Engineer: A leucine on a helix of the target, an SRPBCC family protein, sits among nonpolar side chains from both helices of a 64-residue minibinder.

The target sequence is: MSRFTTVTRQGRVPATPAQITALVSSTAGFTVINPHLTQDPNLQITPRGVASGVGSAFAFRGKNGKGTQTVTDVTASSVEYAIDMGGMGQSRQRIDIKPDGAESIVTWSMTLDAGHNPLLRLFGLLAGKILGPSVEIGIRNLAAHDWAGKTVHAVATSAR

The starting binder is: SKEALIKYLEELIAFAEEFAQYFYEMYLESEPDDGSKYGIYDNYKDFEKDAEIFEKLKEKVEKQ

Co-folded model of the target and the binder:
């Protein structure tokens, strides 16, 4: 059984790579589409670090644990995150964005490090059933987000 | 082997107990009005039950 288990989902989002990257690389923006808030409405989120970009982070506390999510890398077409849950382990999250006309194809991946935890290794076969709904909800939240306001704002008011 | 299976079950018990303790400590830290408090407690109980299940399975293997 592999130490690392990766779950990936893909979907079409009616926004440009720049719009999507800007939203998901900030704590405020990620909170808007955070699939864990959809799944746990009582999830407490406390901003940490910088507001956006690499080093943007938040602490979270909810029914399924507590930890910190940090933006670790941002490019024109991708954002990476580190998730540290202490005794529950660590994981990584990555959002990749490929332009497709006026829209984008978004690939959302979560990699679980089962490392030294045999419970997580045992459930690696079921990772798609446990983590897949979260990643799928993230894609759906991105697709359902009101990009029209940001699209109009970005076209009308973009600075150089 | 029987010995390898017993060792694996011992590791599962230890991690289930570790996770149960993680959620129990979160539960004790939870404010009374924390909407997650009872979900945290349910996770504690679930891992505590997992440890009990693995202990019973280990006993069964030891008696073979």

How do the two fit together?

Analyst: The structures and outcomes here are all computed rather than measured, so every effect on binding is a prediction. That leucine is L119, and the binder's L12, F15, F19 and F47 lie against it. The target's M88 meets the binder's F19, Y22 and F23. A more polar stretch of the target, R61 to K66, offers charged side chains and backbone hydrogen bonds. Each step makes a substitution in the parent, meaning the best design so far, and is judged against it.

Engineer: What does F to Y at position 19 do?

Analyst: It makes the design much less likely to bind, by the model. F19, on the binder's first helix, touches the target's M88 and L119, while the tyrosine variant has no reliable placement on the target. Tyrosine adds only a hydroxyl, which suggests that this nonpolar spot lacks either room or a hydrogen-bond partner for it. The parent keeps F19.

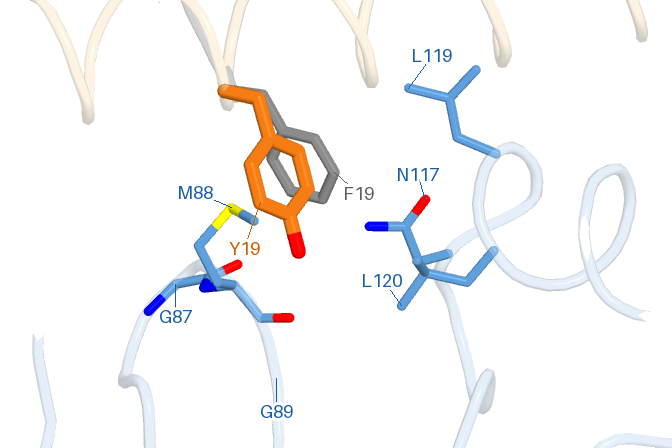
F to Y at position 19, overlaid on the parent's pose, with the old side chain gray, the new one orange, and target residues including M88, L119 and L120 blue. The close-ups each come from a single predicted structure, whose polar contacts are dashed; a bond that most other predictions lack is treated as absent in the text.

Engineer: And F to N at position 23, a turn along that helix?

Analyst: Binding is predicted to be far less likely. F23 rests against the target's N64 and M88, and with asparagine no dependable bound arrangement emerges. A small polar amide probably cannot cover the methionine as a ring does. F23 stays.

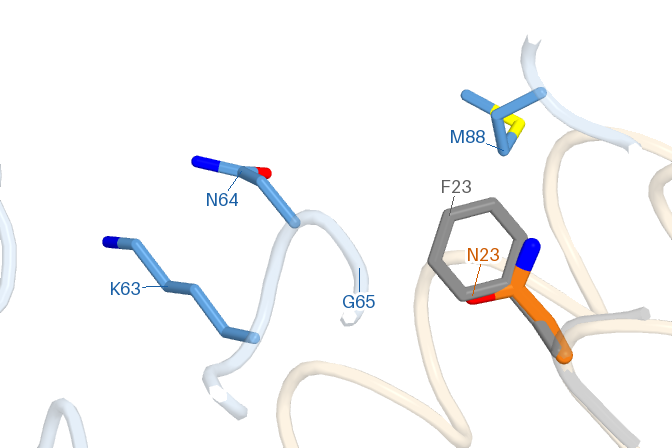
F to N at position 23, overlaid on the parent's pose, with target residues K63, N64, G65 and M88.

Engineer: How does E to M at position 29 fare?

Analyst: The model makes this variant less likely to bind. E29, at the end of the first helix, forms salt bridges with the target's R61 and K66. Methionine has similar reach but no charge, so losing that attraction is a plausible cause, although the variant's position is too uncertain to read contacts from. The parent is unchanged.

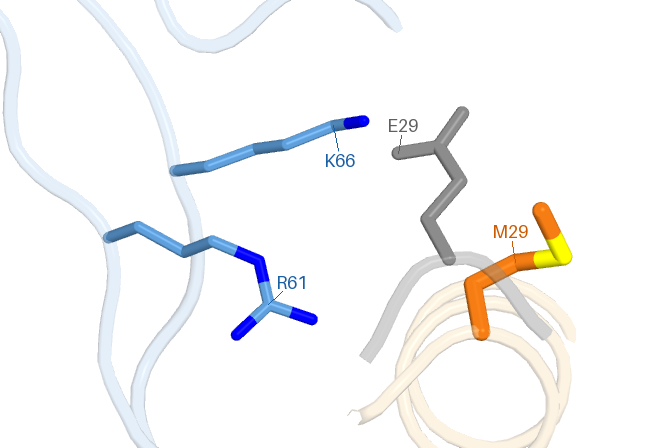
E to M at position 29, with target residues R61 and K66.

Engineer: What about F to S at position 15?

Analyst: This design is more likely to bind, by the model. F15, on the first helix, lies against the target's N117, P118 and L119, whereas serine hydrogen-bonds to the backbone of L119. Elsewhere, the binder's A14 reaches L119 and its S36 bonds to the target's D40, while its Y22 loses a hydrogen bond to the target's backbone at M85. Removing a bulky ring may let the helix settle more comfortably, with the hydroxyl supplying a polar contact. This variant becomes the parent.

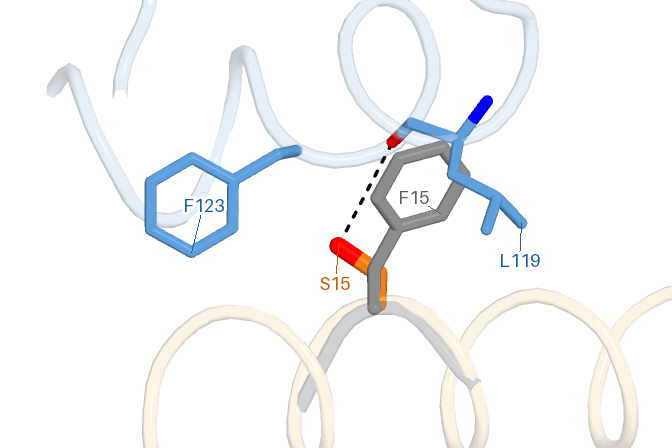
F to S at position 15, with the old binder overlaid on the new pose beside target residues L119 and F123.

Engineer: On that parent, what follows from E to G at position 29?

Analyst: The design becomes much less likely to bind in the prediction. In this parent E29 pairs with the target's K66, and the glycine variant cannot be placed with confidence. Glycine removes the charge and may also loosen the end of the helix. E29 is retained.

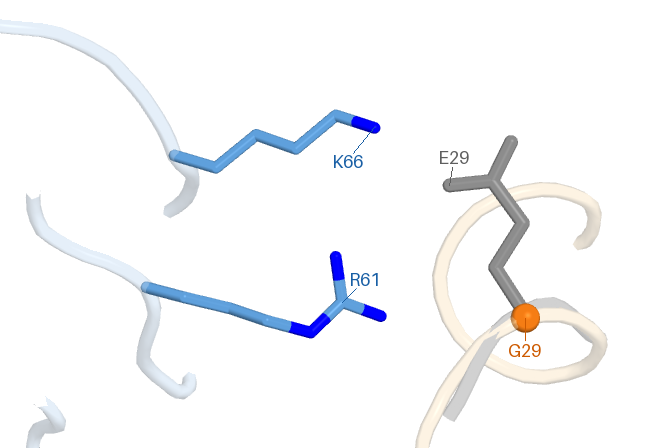
E to G at position 29, overlaid on the parent's pose, with target residues R61 and K66.

Engineer: And E to N at position 29?

Analyst: That too is far less likely to bind, by the model. Asparagine cannot reproduce the salt bridge to the target's K66, and no clear binding geometry appears. Together with methionine and glycine, it suggests that the negative charge matters, since neither length nor polarity alone replaces glutamate. The parent stands.

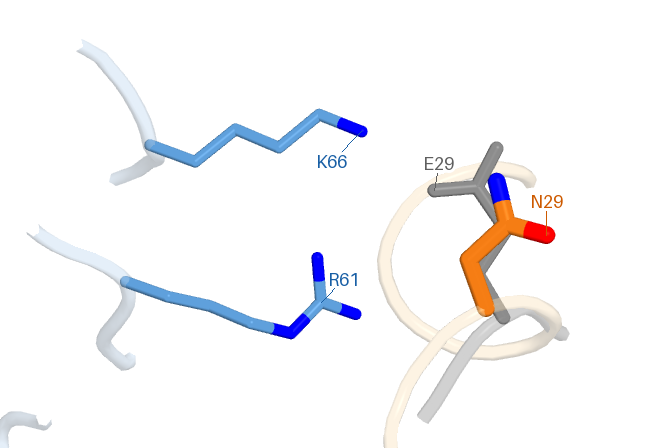
E to N at position 29, overlaid on the parent's pose, beside target residues R61 and K66.

Engineer: What happens with F to W at position 19?

Analyst: The model rates binding as much less likely. F19 now sits among the target's M88, L120 and F123, and the tryptophan variant has no trustworthy pose. Tryptophan is still aromatic, so its larger double ring probably exceeds the space available. Phenylalanine remains.

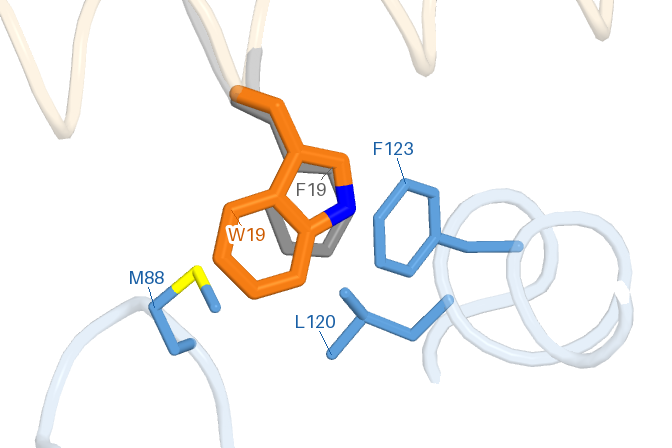
F to W at position 19, overlaid on the parent's pose, with target residues M88, L120 and F123.

Engineer: On the second helix, how does N to I at position 43 turn out?

Analyst: It is far less likely to bind, according to the model. N43 hydrogen-bonds to the target's N64 and to the backbone of its K63. Isoleucine's side chain can make neither bond, and the variant's placement is unresolved. It may leave those polar groups covered but without partners. N43 is kept.

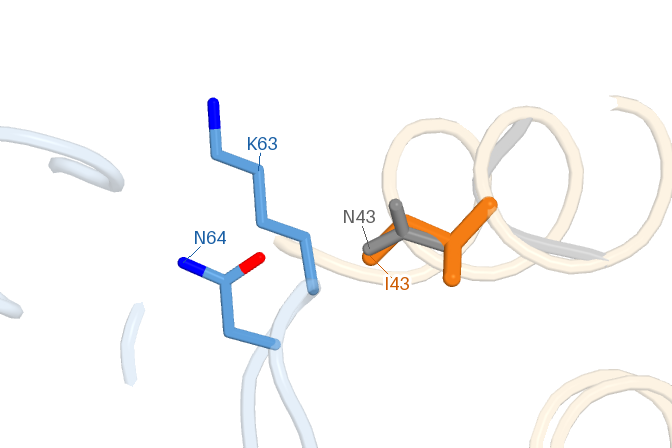
N to I at position 43, overlaid on the parent's pose, with target residues K63 and N64.

Engineer: And N to Y at position 43?

Analyst: Again, binding is predicted to be much less likely. The parent's bonds to the target's K63 and N64 give way to a complex too uncertain to interpret. Tyrosine can hydrogen-bond, but its hydroxyl lies much farther out than asparagine's amide. Both substitutions point to a need for a short polar side chain against this loop, and the parent keeps its own.

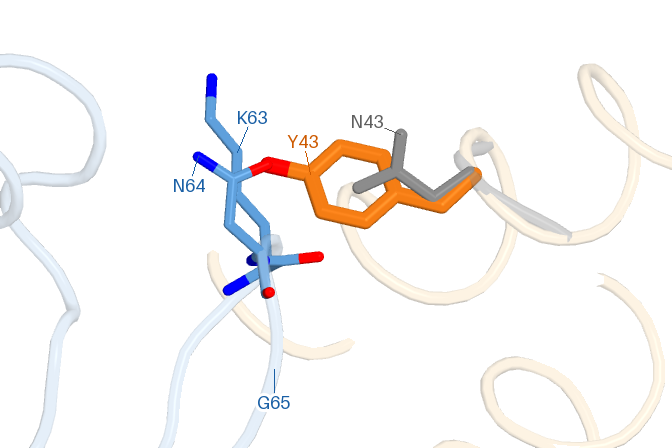
N to Y at position 43, overlaid on the parent's pose, with target residues K63, N64 and G65.

Engineer: What does I to Y at position 40 give?

Analyst: A design that is far less likely to bind, by the model. I40, on the second helix, fits against the target's G62 and K63, while the tyrosine variant finds no convincing fit. Glycine has no side chain, so the binder approaches the target's backbone here, and a long rigid ring may hold the surfaces apart. I40 stays.

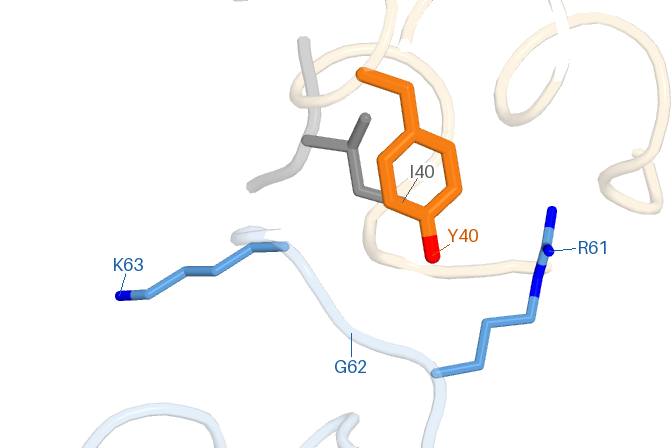
I to Y at position 40, with target residues R61, G62 and K63.

Engineer: How about F to N at position 19?

Analyst: The prediction makes it much less likely to bind. Phenylalanine contacts the target's M88, L120 and F123, and with asparagine the binder has no well-defined position. Tyrosine, tryptophan and asparagine all fare badly, so the site seems to need both phenylalanine's size and its wholly nonpolar character. The parent carries on.

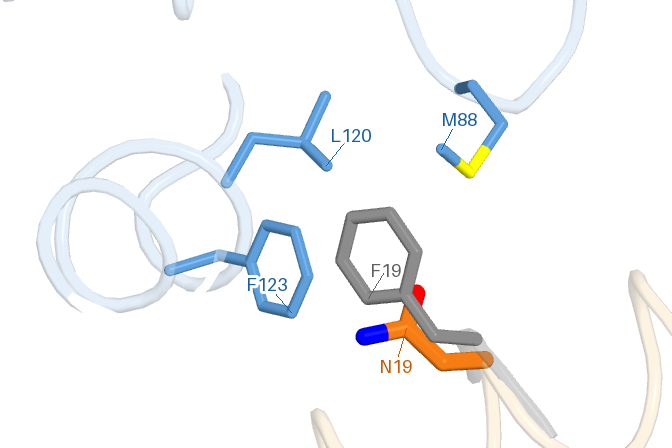
F to N at position 19, overlaid on the parent's pose, beside target residues M88, L120 and F123.

Engineer: What comes of Y to D at position 22?

Analyst: It is less likely to bind, by the model. Y22, on the first helix, covers the target's G65 and M88 and hydrogen-bonds to the backbone of K66. Aspartate only grazes M88, and the binder shifts. Its L12 gains contact with the target's P118 and L119, and its S15 trades the L119 backbone for N117. The binder's E11 and A14 come away from L122 and L119, respectively. Aspartate is probably too short and polar to do tyrosine's work, so Y22 remains.

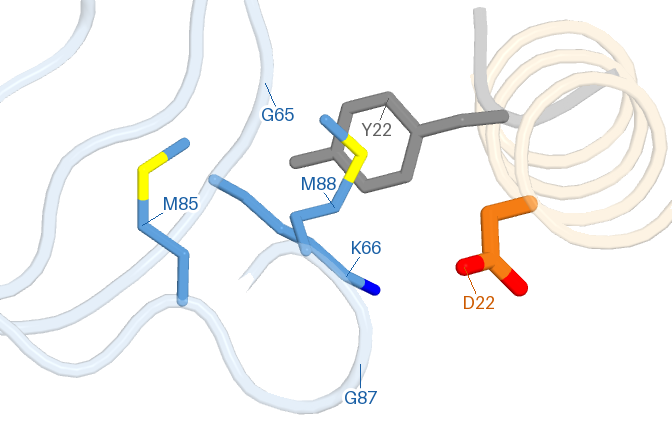
Y to D at position 22, with target residues including G65, K66 and M88.

Engineer: And S to D at position 36?

Analyst: The model finds this variant more likely to bind. S36, at the start of the second helix, touches the target's G62 and hydrogen-bonds to its D40 and the backbone of N42. Aspartate instead lies against N42, G62 and K63 and bonds to the K63 backbone. It also sits near the like charge of D40, which should be unfavorable, so the fit against the loop may outweigh that repulsion.

The binder's L12 gains the target's P118 and L119, its S15 switches to N117, and its E11 and A14 lose their contacts with L122 and L119. Those same changes accompany aspartate at position 22, so they do not explain the gain by themselves. The new parent carries S15 and D36.

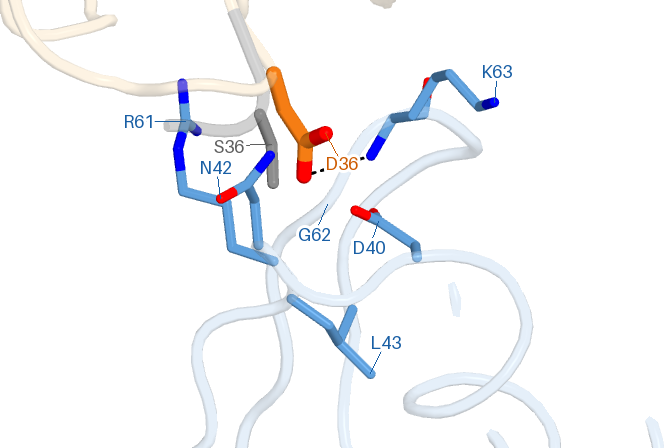
S to D at position 36, with target residues including D40, N42, G62 and K63.

Engineer: What is the effect of D to L at position 50?

Analyst: The design is much more likely to bind, by the model. D50, on the second helix, has no consistent contact with the target, whereas leucine rests against the target's L119. The binder's F47 gives up its own contact with L119. The likely benefit is that a nonpolar side chain helps bury that leucine, replacing a charge that is costly to shield from water. L50 joins S15 and D36 in the parent.

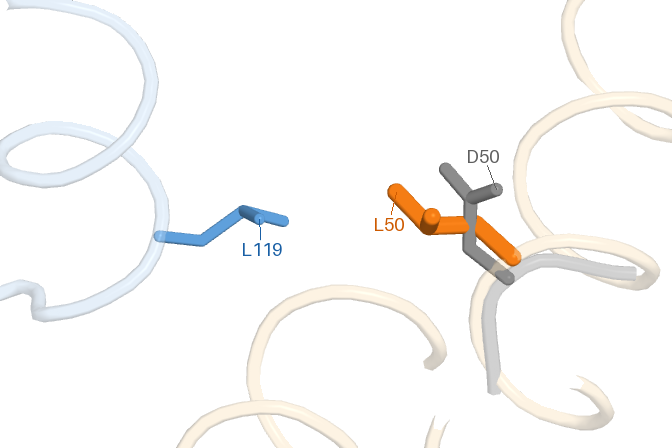
D to L at position 50, with target residue L119.

Engineer: From there, what does Y to K at position 22 do?

Analyst: Binding becomes less likely in the prediction. In this parent Y22 touches the target's G65, G87 and M88 and hydrogen-bonds to the backbone at K66 and M85. Lysine keeps contact with G87 and M88 but loses G65 and the hydrogen bonds, while the binder's F47 returns to the target's L119. A flexible chain apparently replaces only part of the ring's role. Y22 is retained.

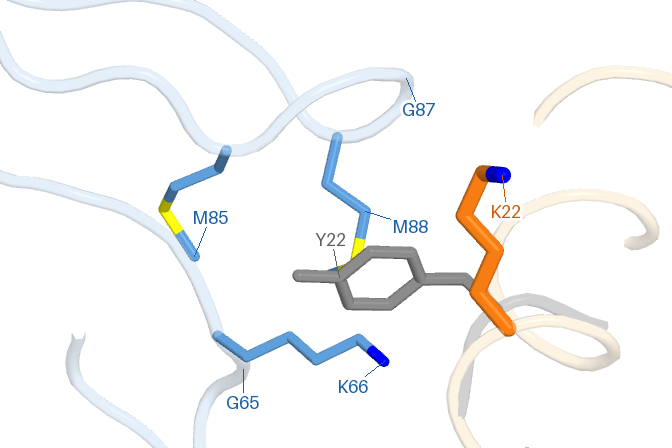
Y to K at position 22, with target residues G65, K66, M85, G87 and M88.

Engineer: And Y to N at position 22?

Analyst: That is also less likely to bind, by the model. Of tyrosine's partners on the target, asparagine keeps only M88. Aspartate, lysine and asparagine all lose the backbone bonding, which suggests that a polar group helps here when a ring holds it at the proper distance. The parent is unchanged.

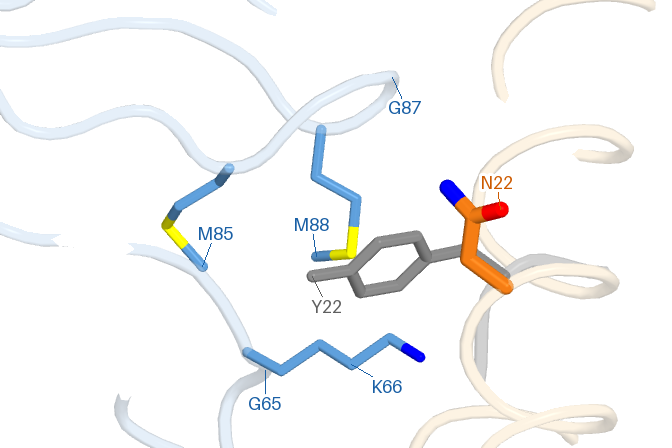
Y to N at position 22, beside target residues G65, K66, M85, G87 and M88.

Engineer: How does D to L at position 36 compare?

Analyst: The model judges it less likely to bind. Leucine still touches the target's N42, G62 and K63, adds Q44 and removes the like charge near D40, but it loses the bond to the K63 backbone. The binder also loses M26's packing and E29's salt bridge with the target's R61, along with I40's contact with G62. Those losses seem to cost more than relieving the repulsion gains. D36 stays.

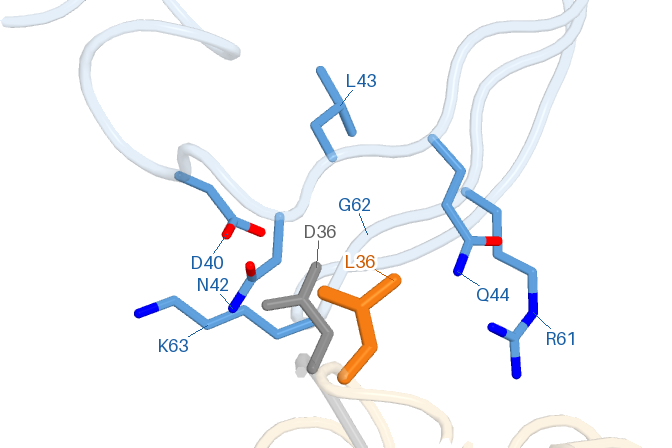
D to L at position 36, with target residues including D40, N42, Q44 and K63.

Engineer: What about M to Q at position 26?

Analyst: It is predicted to be far less likely to bind. M26, on the first helix, lies across the target's R61, G65 and K66, and its backbone hydrogen-bonds to R61. Glutamine keeps that bond and the G65 contact, and adds a bond to the G62 backbone. However, it no longer nestles against R61 and K66, and the binder's F23 loses G65. Arginine and lysine have nonpolar stems beneath their charged tips, and covering them is probably worth more here than an added hydrogen bond. The parent keeps M26.

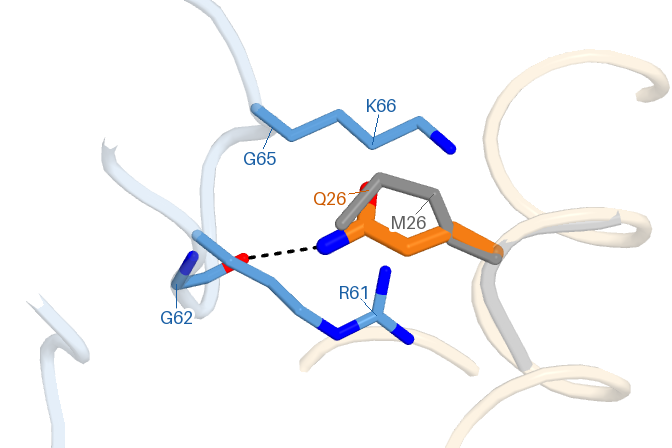
M to Q at position 26, with target residues R61, G62, G65 and K66.

Engineer: And D to W at position 36?

Analyst: This variant is much less likely to bind, by the model. Tryptophan hydrogen-bonds to the target's Q44 and leans on Q44, R61 and G62, giving up aspartate's contacts with N42 and K63. The binder's F47 regains the target's L119, but its Y22 loses G87 and the M85 backbone bond, and its F23 loses G65. The bulky ring may disturb how the first helix sits, which would fit a heavier penalty than leucine's. D36 remains.

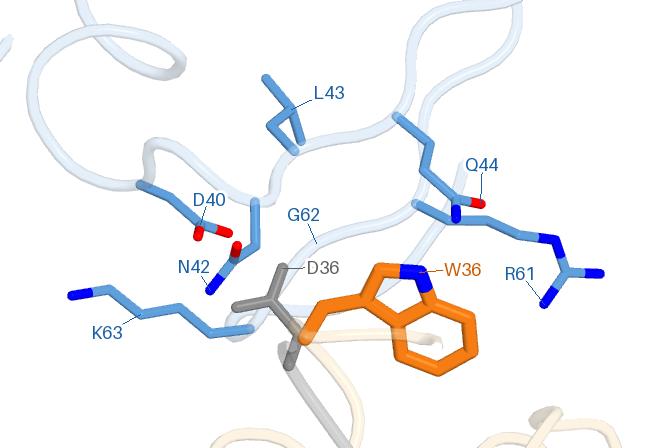
D to W at position 36, with target residues including N42, Q44, R61, G62 and K63.

Engineer: Which design comes out best overall?

Analyst: The one combining F to S at position 15, S to D at position 36 and D to L at position 50. By the model, it is far more likely to bind than the starting design, and its interface is predicted with confidence.

Its sequence is: SKEALIKYLEELIASAEEFAQYFYEMYLESEPDDGDKYGIYDNYKDFEKLAEIFEKLKEKVEKQ

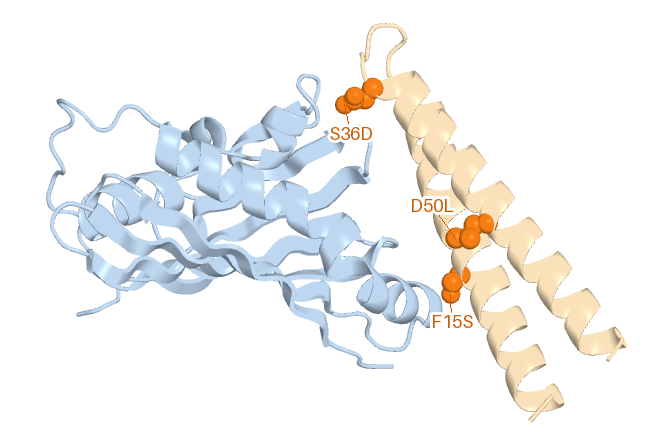
The whole final complex, with the target pale blue, the binder pale orange, and the side chains that differ from the start as orange spheres.

Engineer: So what does this target want from a binder?

Analyst: The predictions favor well-fitted nonpolar cover for the target's L119 and M88. On the binder, that means phenylalanine at 19 and 23 and leucine at 50, with a small serine preferred to phenylalanine at 15. The binder's Y8, L12, F47 and F54 also contact the helix bearing L119, though no step tests them.

Along the target's R61 to K66, the predictions favor binder side chains matched in reach and chemistry. Tyrosine at 22, aspartate at 36 and asparagine at 43 hydrogen-bond to the target's backbone. Methionine at 26 and isoleucine at 40 provide close nonpolar contact, and glutamate at 29 pairs with the positive charges.

They argue against large rings at binder positions 36, 40 and 43, nonpolar replacements at 36 and 43, and added polarity at 19, 23 or 26. They also disfavor enlarging the ring at 19, giving up the tyrosine at 22 and removing the charge at 29.